A tryptophan on a strand, large, flat and able to donate a hydrogen bond, was the most distinctive residue at this site on a Panacea domain-containing protein from Paenibacillus. Nearby helices and loops added charged and aromatic side chains. The binder was a nanobody, numbered here sequentially along its chain, as is the target. All structures and binding effects below were predicted by computer, not measured at the bench.

Target sequence: MRKADSVLLYFLKRRSLSRTEIMKYLYYYEYIHYKHTKRKGTELVFVRWDYGPFEATVYDSLQEYVDSGFLVTNEYINGYGRWACRYTGTCDVDHNLDETEKEVADYVLHEFSTKSFQEMLDLVYSTPPMLKVLEAEEENEGKLLGEVLPMTQTNGTFKRTKAGERGCNQAPCRQRQAPRLRSRVHGSYN

Starting nanobody: QVQLQESGGGTVQPGGSLKLSCSAAPERISLFDVVGWFRQAPGQEREFVAGIPTWGSKAYYADSVKGRFTISRDNAMNAVYLQMNSVKAEDTAVYYCAADHRDDLSSDDEDYKYWGQGTQVTVSS

In silico complex, binder last:
Amino acid sequence: MRKADSVLLYFLKRRSLSRTEIMKYLYYYEYIHYKHTKRKGTELVFVRWDYGPFEATVYDSLQEYVDSGFLVTNEYINGYGRWACRYTGTCDVDHNLDETEKEVADYVLHEFSTKSFQEMLDLVYSTPPMLKVLEAEEENEGKLLGEVLPMTQTNGTFKRTKAGERGCNQAPCRQRQAPRLRSRVHGSYN
Amino acid sequence: QVQLQESGGGTVQPGGSLKLSCSAAPERISLFDVVGWFRQAPGQEREFVAGIPTWGSKAYYADSVKGRFTISRDNAMNAVYLQMNSVKAEDTAVYYCAADHRDDLSSDDEDYKYWGQGTQVTVSS
């Protein structure tokens, strides 16, 4: 089991997350781990993509662990009346992580559990690795899709916070009202 | 840059069958969270036909094609298919494959970032 998979399962044992939320959790783990230890936390190499940091092997892991029963999918109708999915871990993998890795993972869980999806995006986009690529994009007049996010661009010492608790697992997260169910999404299943 | 490509379009008699395919080669189509088929007839707005999410076993259909069309995903063949059965004259359109990285399945074409060039389906007697 890759270290990345142990971190993934650690998160999903404690939070039911969508695919895009999982991507942000793992990116932020890598950023905070590097900021704290000056070493990579996992095998993941994040790149700039259309919706922020992206790592394609995460999707392979999600499918593998659903197939093996380490993850279950939970389908639901979201606040826009559309079918969506969250992943939930079925197994405890705490013994696969050392104390530093658990501390970083718990920090990420705390930081994101109190935030809307938009606030999570703002936090991810304000990280030094993202800012470095965004600066280069201004000179390029367009997105640098596939550009490796430079984890060496971390500033200062990792700071722990336990304050506040809000979560958002939907995009866009600024809406607080339940939207109407969409009739076209109510089609039959095969 | 990811580019979707449709194939399998052509002319078919009313009541006949046709199978469309969508590829993102060399990329894996399974890297997208959702893949959908849309269609546009001359002088009309583009409309949703069917969609399939990577994260679920369920497919979604517009009411106008329910029971006649089947969307499926084959990761080994790196393709998403639209099986069109019992076709009608009203099914004549350009069919587009679309995909996106999103947490939910949408029937709105504005929610899809990646598109193919389209393939013509003509139902004629």

The tryptophan was the target's W83. In the starting model, the binder's CDR2 laid W55 against it and against R19, E75, A84 and C85. CDR1 formed salt bridges from D33 to target R19 and from R28 to target D60. CDR3 stretched from the target's D50 and Y51, past S18 and T20, to R82 and the backbone of W83. Each mutant was built from the running best, initially this design, and compared with it.

Where L31F in CDR1, Y60F in CDR2 and S106D in CDR3 were made together, predicted affinity fell steeply. Binder L31 had rested on target A56, Y60 on Y189 and S106 on R82. The mutant could not be placed reliably on the target, so no single change could be blamed.

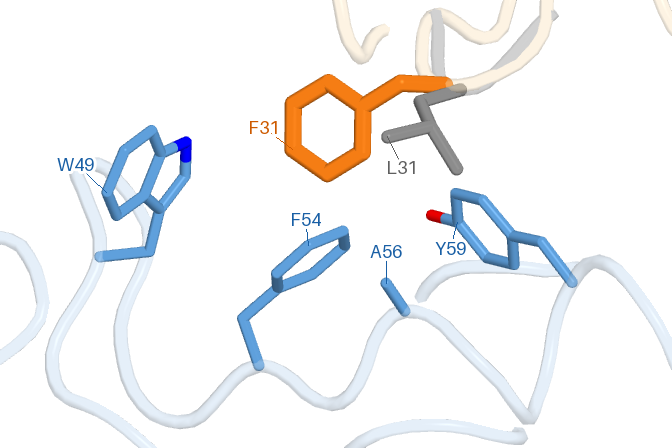
L31F near target W49, F54, A56 and Y59, with the mutant laid onto the earlier pose (old side chain gray, new one orange, target residues blue). In every panel, a dashed line is a polar contact in that particular model; the text counts only contacts that most of the models share.

R102G, in CDR3, likely made the nanobody a much looser binder than the running best. Binder R102 had sat near the like charge of target R82, so removing it might have brought relief, yet no trustworthy binding arrangement emerged. The old contacts did not explain this.

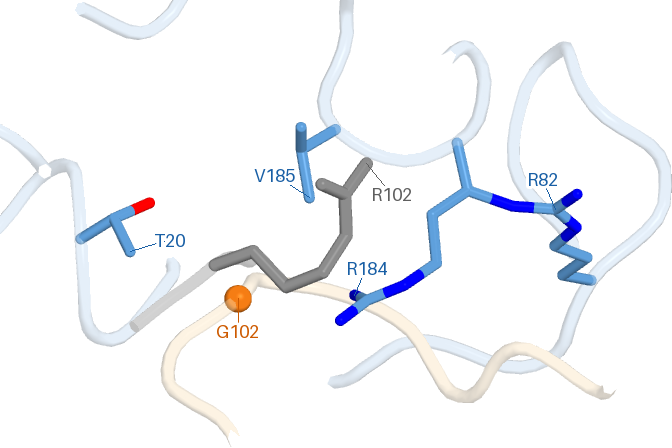
R102G with target T20, R82, R184 and V185.

In terms of binding the target, K58G in CDR2 presumably made the binder inferior to the running best. The lysine had only grazed target E75, and the glycine kept no lasting contact. The binder moved, bringing its L31 against target F54 and its H101 against W49, which left the decline without a clear cause.

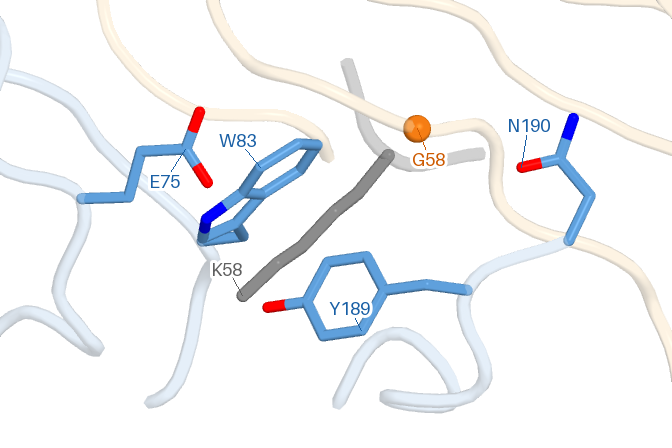
K58G with target E75, W83, Y189 and N190.

In this binder, D33N in CDR1 boosted predicted binding. The aspartate had made a salt bridge with target R19 and a hydrogen bond to Y59; the asparagine hydrogen-bonded to both. A neutral amide may have served these partners at a lower cost in shed water. The binder also resettled: its H101 traded target F54 for W49, its K113 traded a salt bridge with D50 for a hydrogen bond to Y51, and its W55 left W83. D33N was carried forward.

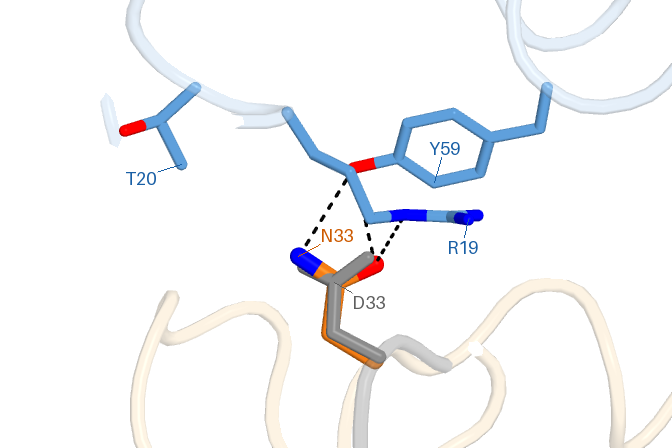
D33N with target R19, T20 and Y59.

Where P53F, W55Y and K58G were made together in CDR2, predicted affinity climbed. Binder P53 had made no lasting contact, whereas F53 covered target E75, W83, A84 and C85, much of it ground that W55 had held. Y55 lay against R19, C85 and Y87 and hydrogen-bonded to the C85 backbone. G58 gave up the lysine's contact with W83 but bonded to E75 through its backbone. Binder S30 and T54 also gained hydrogen bonds to R19, and Y60 to E75, while S106 left R82. The loop seemed to fit the strands more fully, though the credit could not be divided. All three changes were kept, including one that had fared poorly alone.

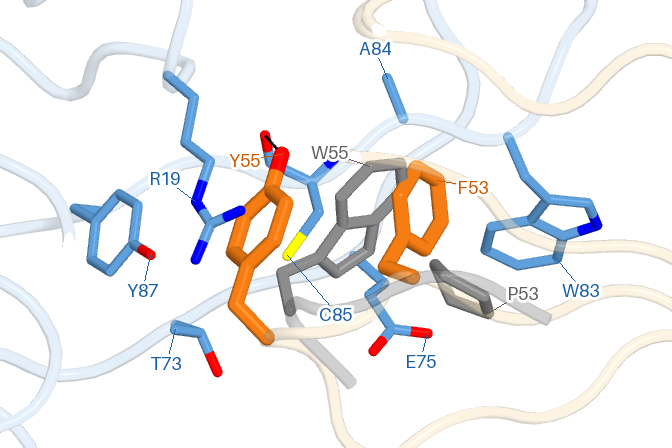
W55Y and P53F with target R19, E75, W83, A84, C85 and Y87.

F53L likely left the nanobody neither tighter nor looser than the running best. The smaller leucine reached only target W83 and A84. As the binder adjusted, its T54, Y55 and Y60 lost hydrogen bonds, but S57 bonded to target E75, A59 bonded to W83, and L105 settled against W83. These exchanges may have balanced. F53 stayed.

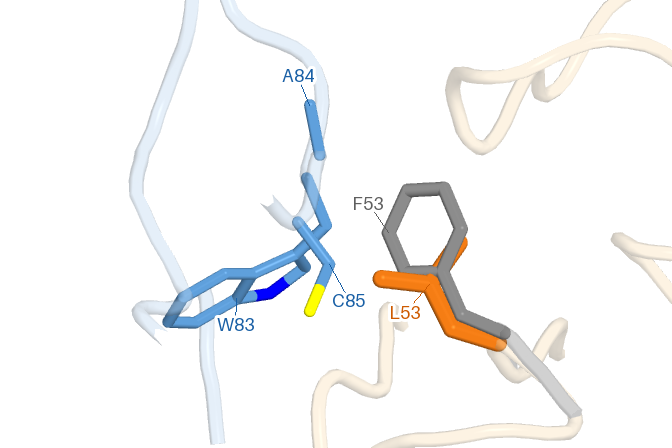
F53L with target W83, A84 and C85, the old binder laid onto the new pose.

In terms of binding, Y55E presumably made the binder far inferior to the running best. The tyrosine's contacts with target R19 and C85 vanished, and the glutamate lay against Q63 and Y87, near the negative D67. The binder shifted, and its N33 lost the bond to target Y59. Replacing a broad ring with a carboxylate near another acid probably cost both packing and charge compatibility.

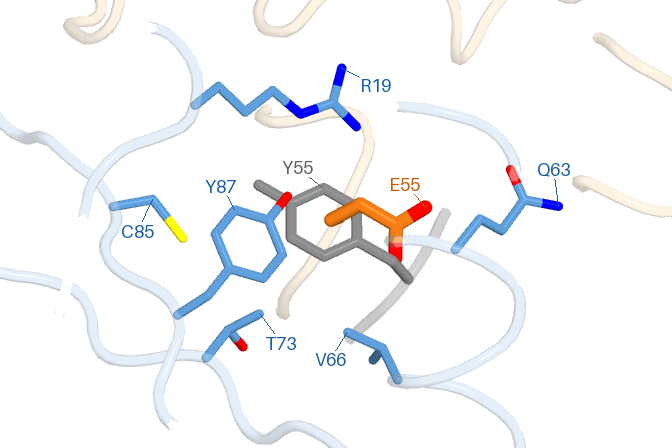
Y55E with target R19, Q63, V66, C85 and Y87.

In this binder, R28Q in CDR1, Y60H in CDR2 and Y114F in CDR3 together did not appreciably alter predicted binding. Q28 gave up the salt bridge to target D60. F114, lacking a hydroxyl, lost the hydrogen bond to D50, and binder H101 no longer rested on that residue. H60 kept the tyrosine's contacts with E75 and W83 and added a hydrogen bond to W83. Gains and losses may have cancelled, or each may have been small. None was kept.

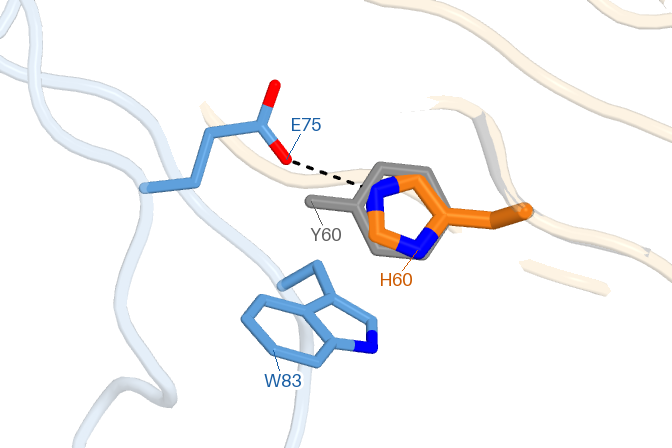
Y60H with target E75 and W83, the old binder laid onto the new pose.

Where R102G was made again, now with CDR1 and CDR2 altered, predicted affinity rose. The arginine had leaned on target Y51, still close to R82; the glycine just brushed T20 and Y51. The binder repositioned, losing its T54 bond to target R19 and its D104 salt bridge to R82. Perhaps relief from repulsion paid off only once the other loops could hold a more flexible CDR3 in place. The same change had thus given opposite results in two backgrounds, and this time it was carried forward.

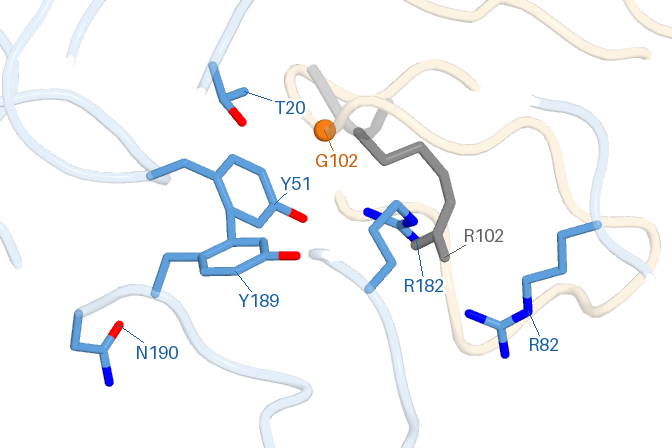
R102G with target T20, Y51, R82 and R182.

N33Y likely made the nanobody a far looser binder than the running best. The asparagine had bonded to target R19 and Y59, whereas the tyrosine mutant found no dependable placement. A position that had accepted aspartate and asparagine probably lacked room for a ring.

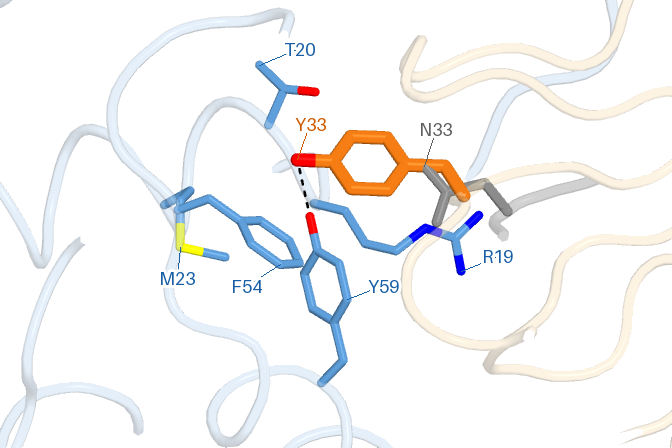
N33Y with target R19, T20, M23, F54 and Y59.

For binding the target, F53N and Y55M in CDR2 with D104L in CDR3 presumably left the binder far inferior to the running best. N53 merely skimmed target E75, and M55 only brushed C85, Y87 and their neighbors. L104 kept the aspartate's contact with R82 and added A84. The binder moved, breaking its R28 link to target D60 and its Y60 bond to E75. Losing both rings from the strand surface was a plausible cause, though the changes were not separated.

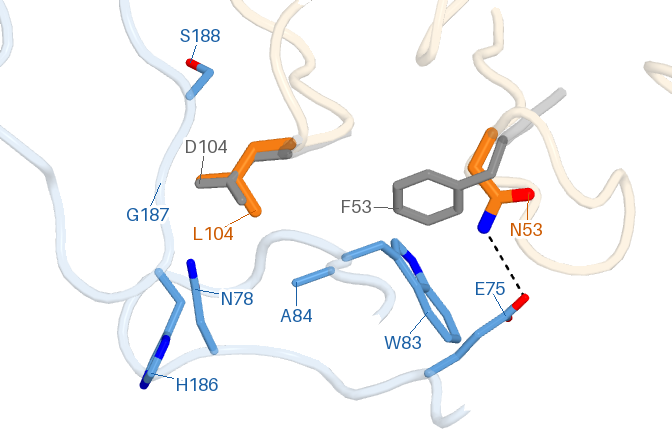
D104L and F53N with target E75, N78, W83 and A84.

In this binder, R28S improved predicted binding. The arginine's salt bridge to target D60 disappeared, and the serine made no lasting contact. The binder instead tilted into a position where its framework F48 met target W83. Releasing a peripheral tether may have allowed a better fit elsewhere, although the earlier mutant containing R28Q had lost the same bridge without a net gain. R28S was carried forward.

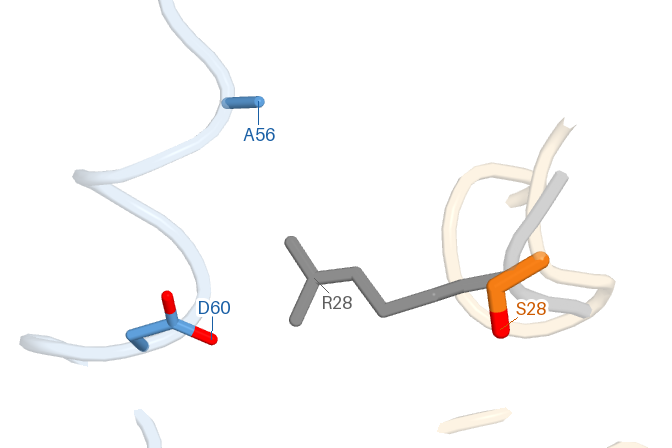
R28S with target A56 and D60.

Where K113F was made in CDR3, predicted affinity slipped. The lysine had hydrogen-bonded to target Y51, which phenylalanine's side chain could not do, and the ring found no steady partner. With the binder displaced, its H101 lost a bond to target D50, and its F48 and L105 came off W83. The lysine may have helped to position the whole loop.

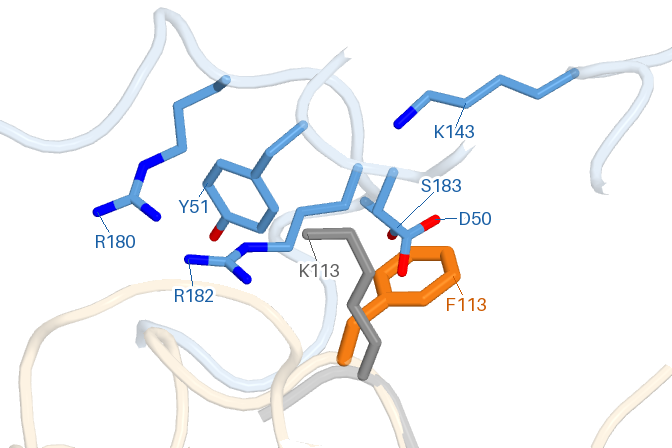
K113F with target D50, Y51 and K143.

G58R, S106A and K113R together likely made a much looser binder than the running best. R58 replaced the glycine's backbone bond to target E75 with a salt bridge and touched W83, but binder F53 and Y60 lost E75, and F48 lost W83. A106 hardly reached the serine's partner, R82. R113 lay against D50 and Y51 without the lysine's hydrogen bond, and near the positive K143. Crowding in CDR2 or repulsion in CDR3 could each have outweighed the new salt bridge.

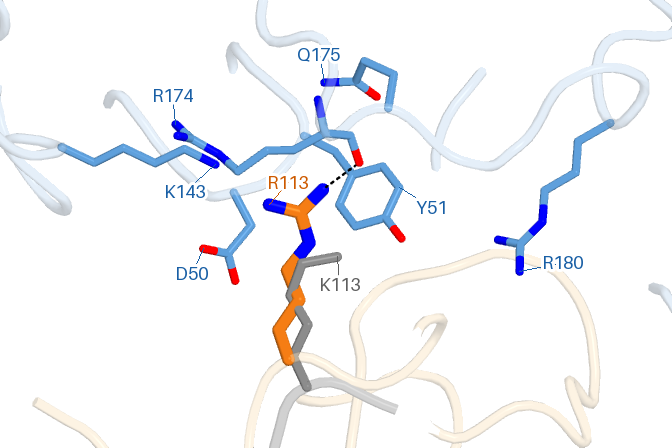
K113R with target D50, Y51 and K143.

In terms of binding, D104I presumably put the binder on par with the running best. The aspartate had hydrogen-bonded to target N78 and rested on R82. The isoleucine lost that bond, kept R82 and added A84 and Y189, so nonpolar contact seemed a fair exchange here. D104 was retained.

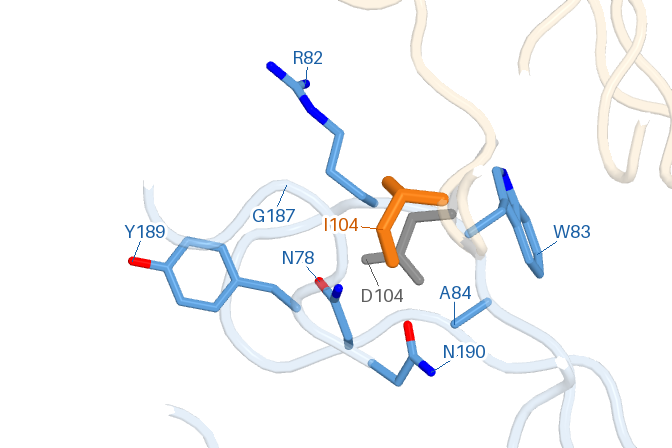
D104I with target N78, R82, A84 and Y189.

In this binder, L105Y in CDR3 reduced predicted binding. Like the leucine, the tyrosine lay against target W83 and paired with it backbone to backbone. Its neighbors fared differently: the binder shifted, its F48 and F53 lost W83, and its S57 lost E75, although Y55 regained a bond to the C85 backbone. The larger ring probably crowded the other residues sharing the tryptophan.

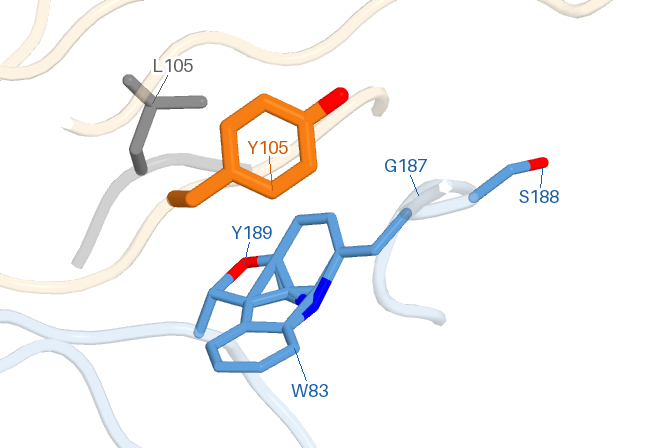
L105Y with target W83, G187, S188 and Y189.

Where F53W was made, predicted affinity dropped. The tryptophan touched the same target residues as the phenylalanine, E75, W83, A84 and C85, and binder D103 even gained a hydrogen bond to the R19 backbone. The contacts did not explain the loss, though the bulkier ring may have fitted less comfortably.

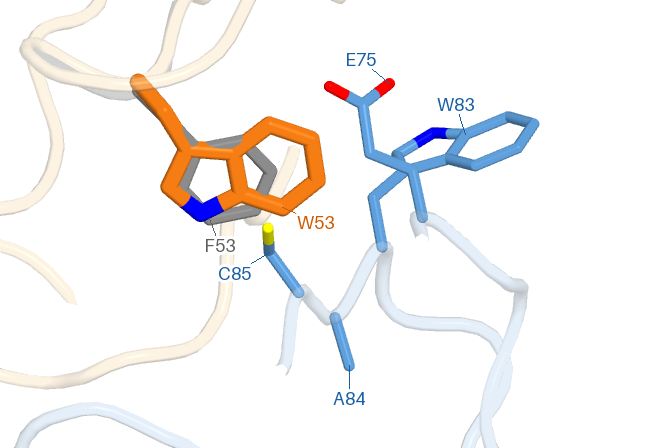
F53W with target E75, W83, A84 and C85.

The best design overall therefore carried R28S, D33N, P53F, W55Y, K58G and R102G. It was predicted to bind far better than the starting nanobody, with a confidently modelled interface.

Final nanobody: QVQLQESGGGTVQPGGSLKLSCSAAPESISLFNVVGWFRQAPGQEREFVAGIFTYGSGAYYADSVKGRFTISRDNAMNAVYLQMNSVKAEDTAVYYCAADHGDDLSSDDEDYKYWGQGTQVTVSS

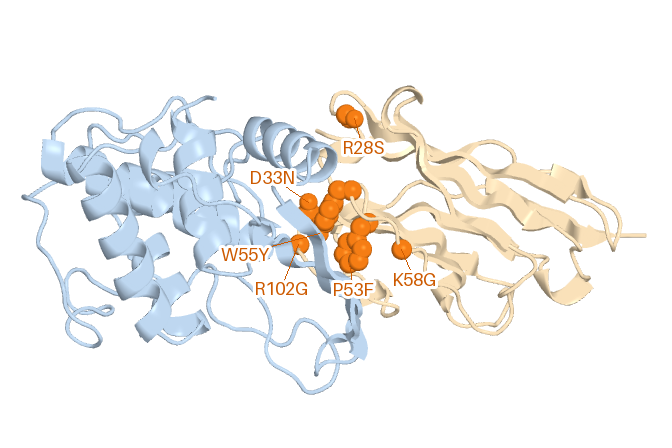
The whole final complex, with the target pale blue, the binder pale orange and side chains that differ from the start as orange spheres.

Taken together, the predictions favored a binder that surrounded target W83 with moderately sized nonpolar side chains: F48, phenylalanine or leucine at 53, and leucine at 105, whose backbone also paired with the target strand. They favored a ring at binder position 55, against target R19, C85 and Y87, and a small amide at 33 to bond with R19 and Y59. Target E75 was met by Y60 and the backbones of S57 and G58. In CDR3, the favored design kept polar D100, H101, K113 and Y114 at the target's D50 and Y51, and D103 at S18 and T20, while 104 accepted aspartate or isoleucine.

Serine at binder position 28 was favored over a salt-bridging arginine, but glycine at 58 and 102 appeared in improved designs only after or alongside other changes. The predictions argued against a ring at 33 or 113, an acid at 55, and bulkier rings at 53 or 105, where the binder closed around W83.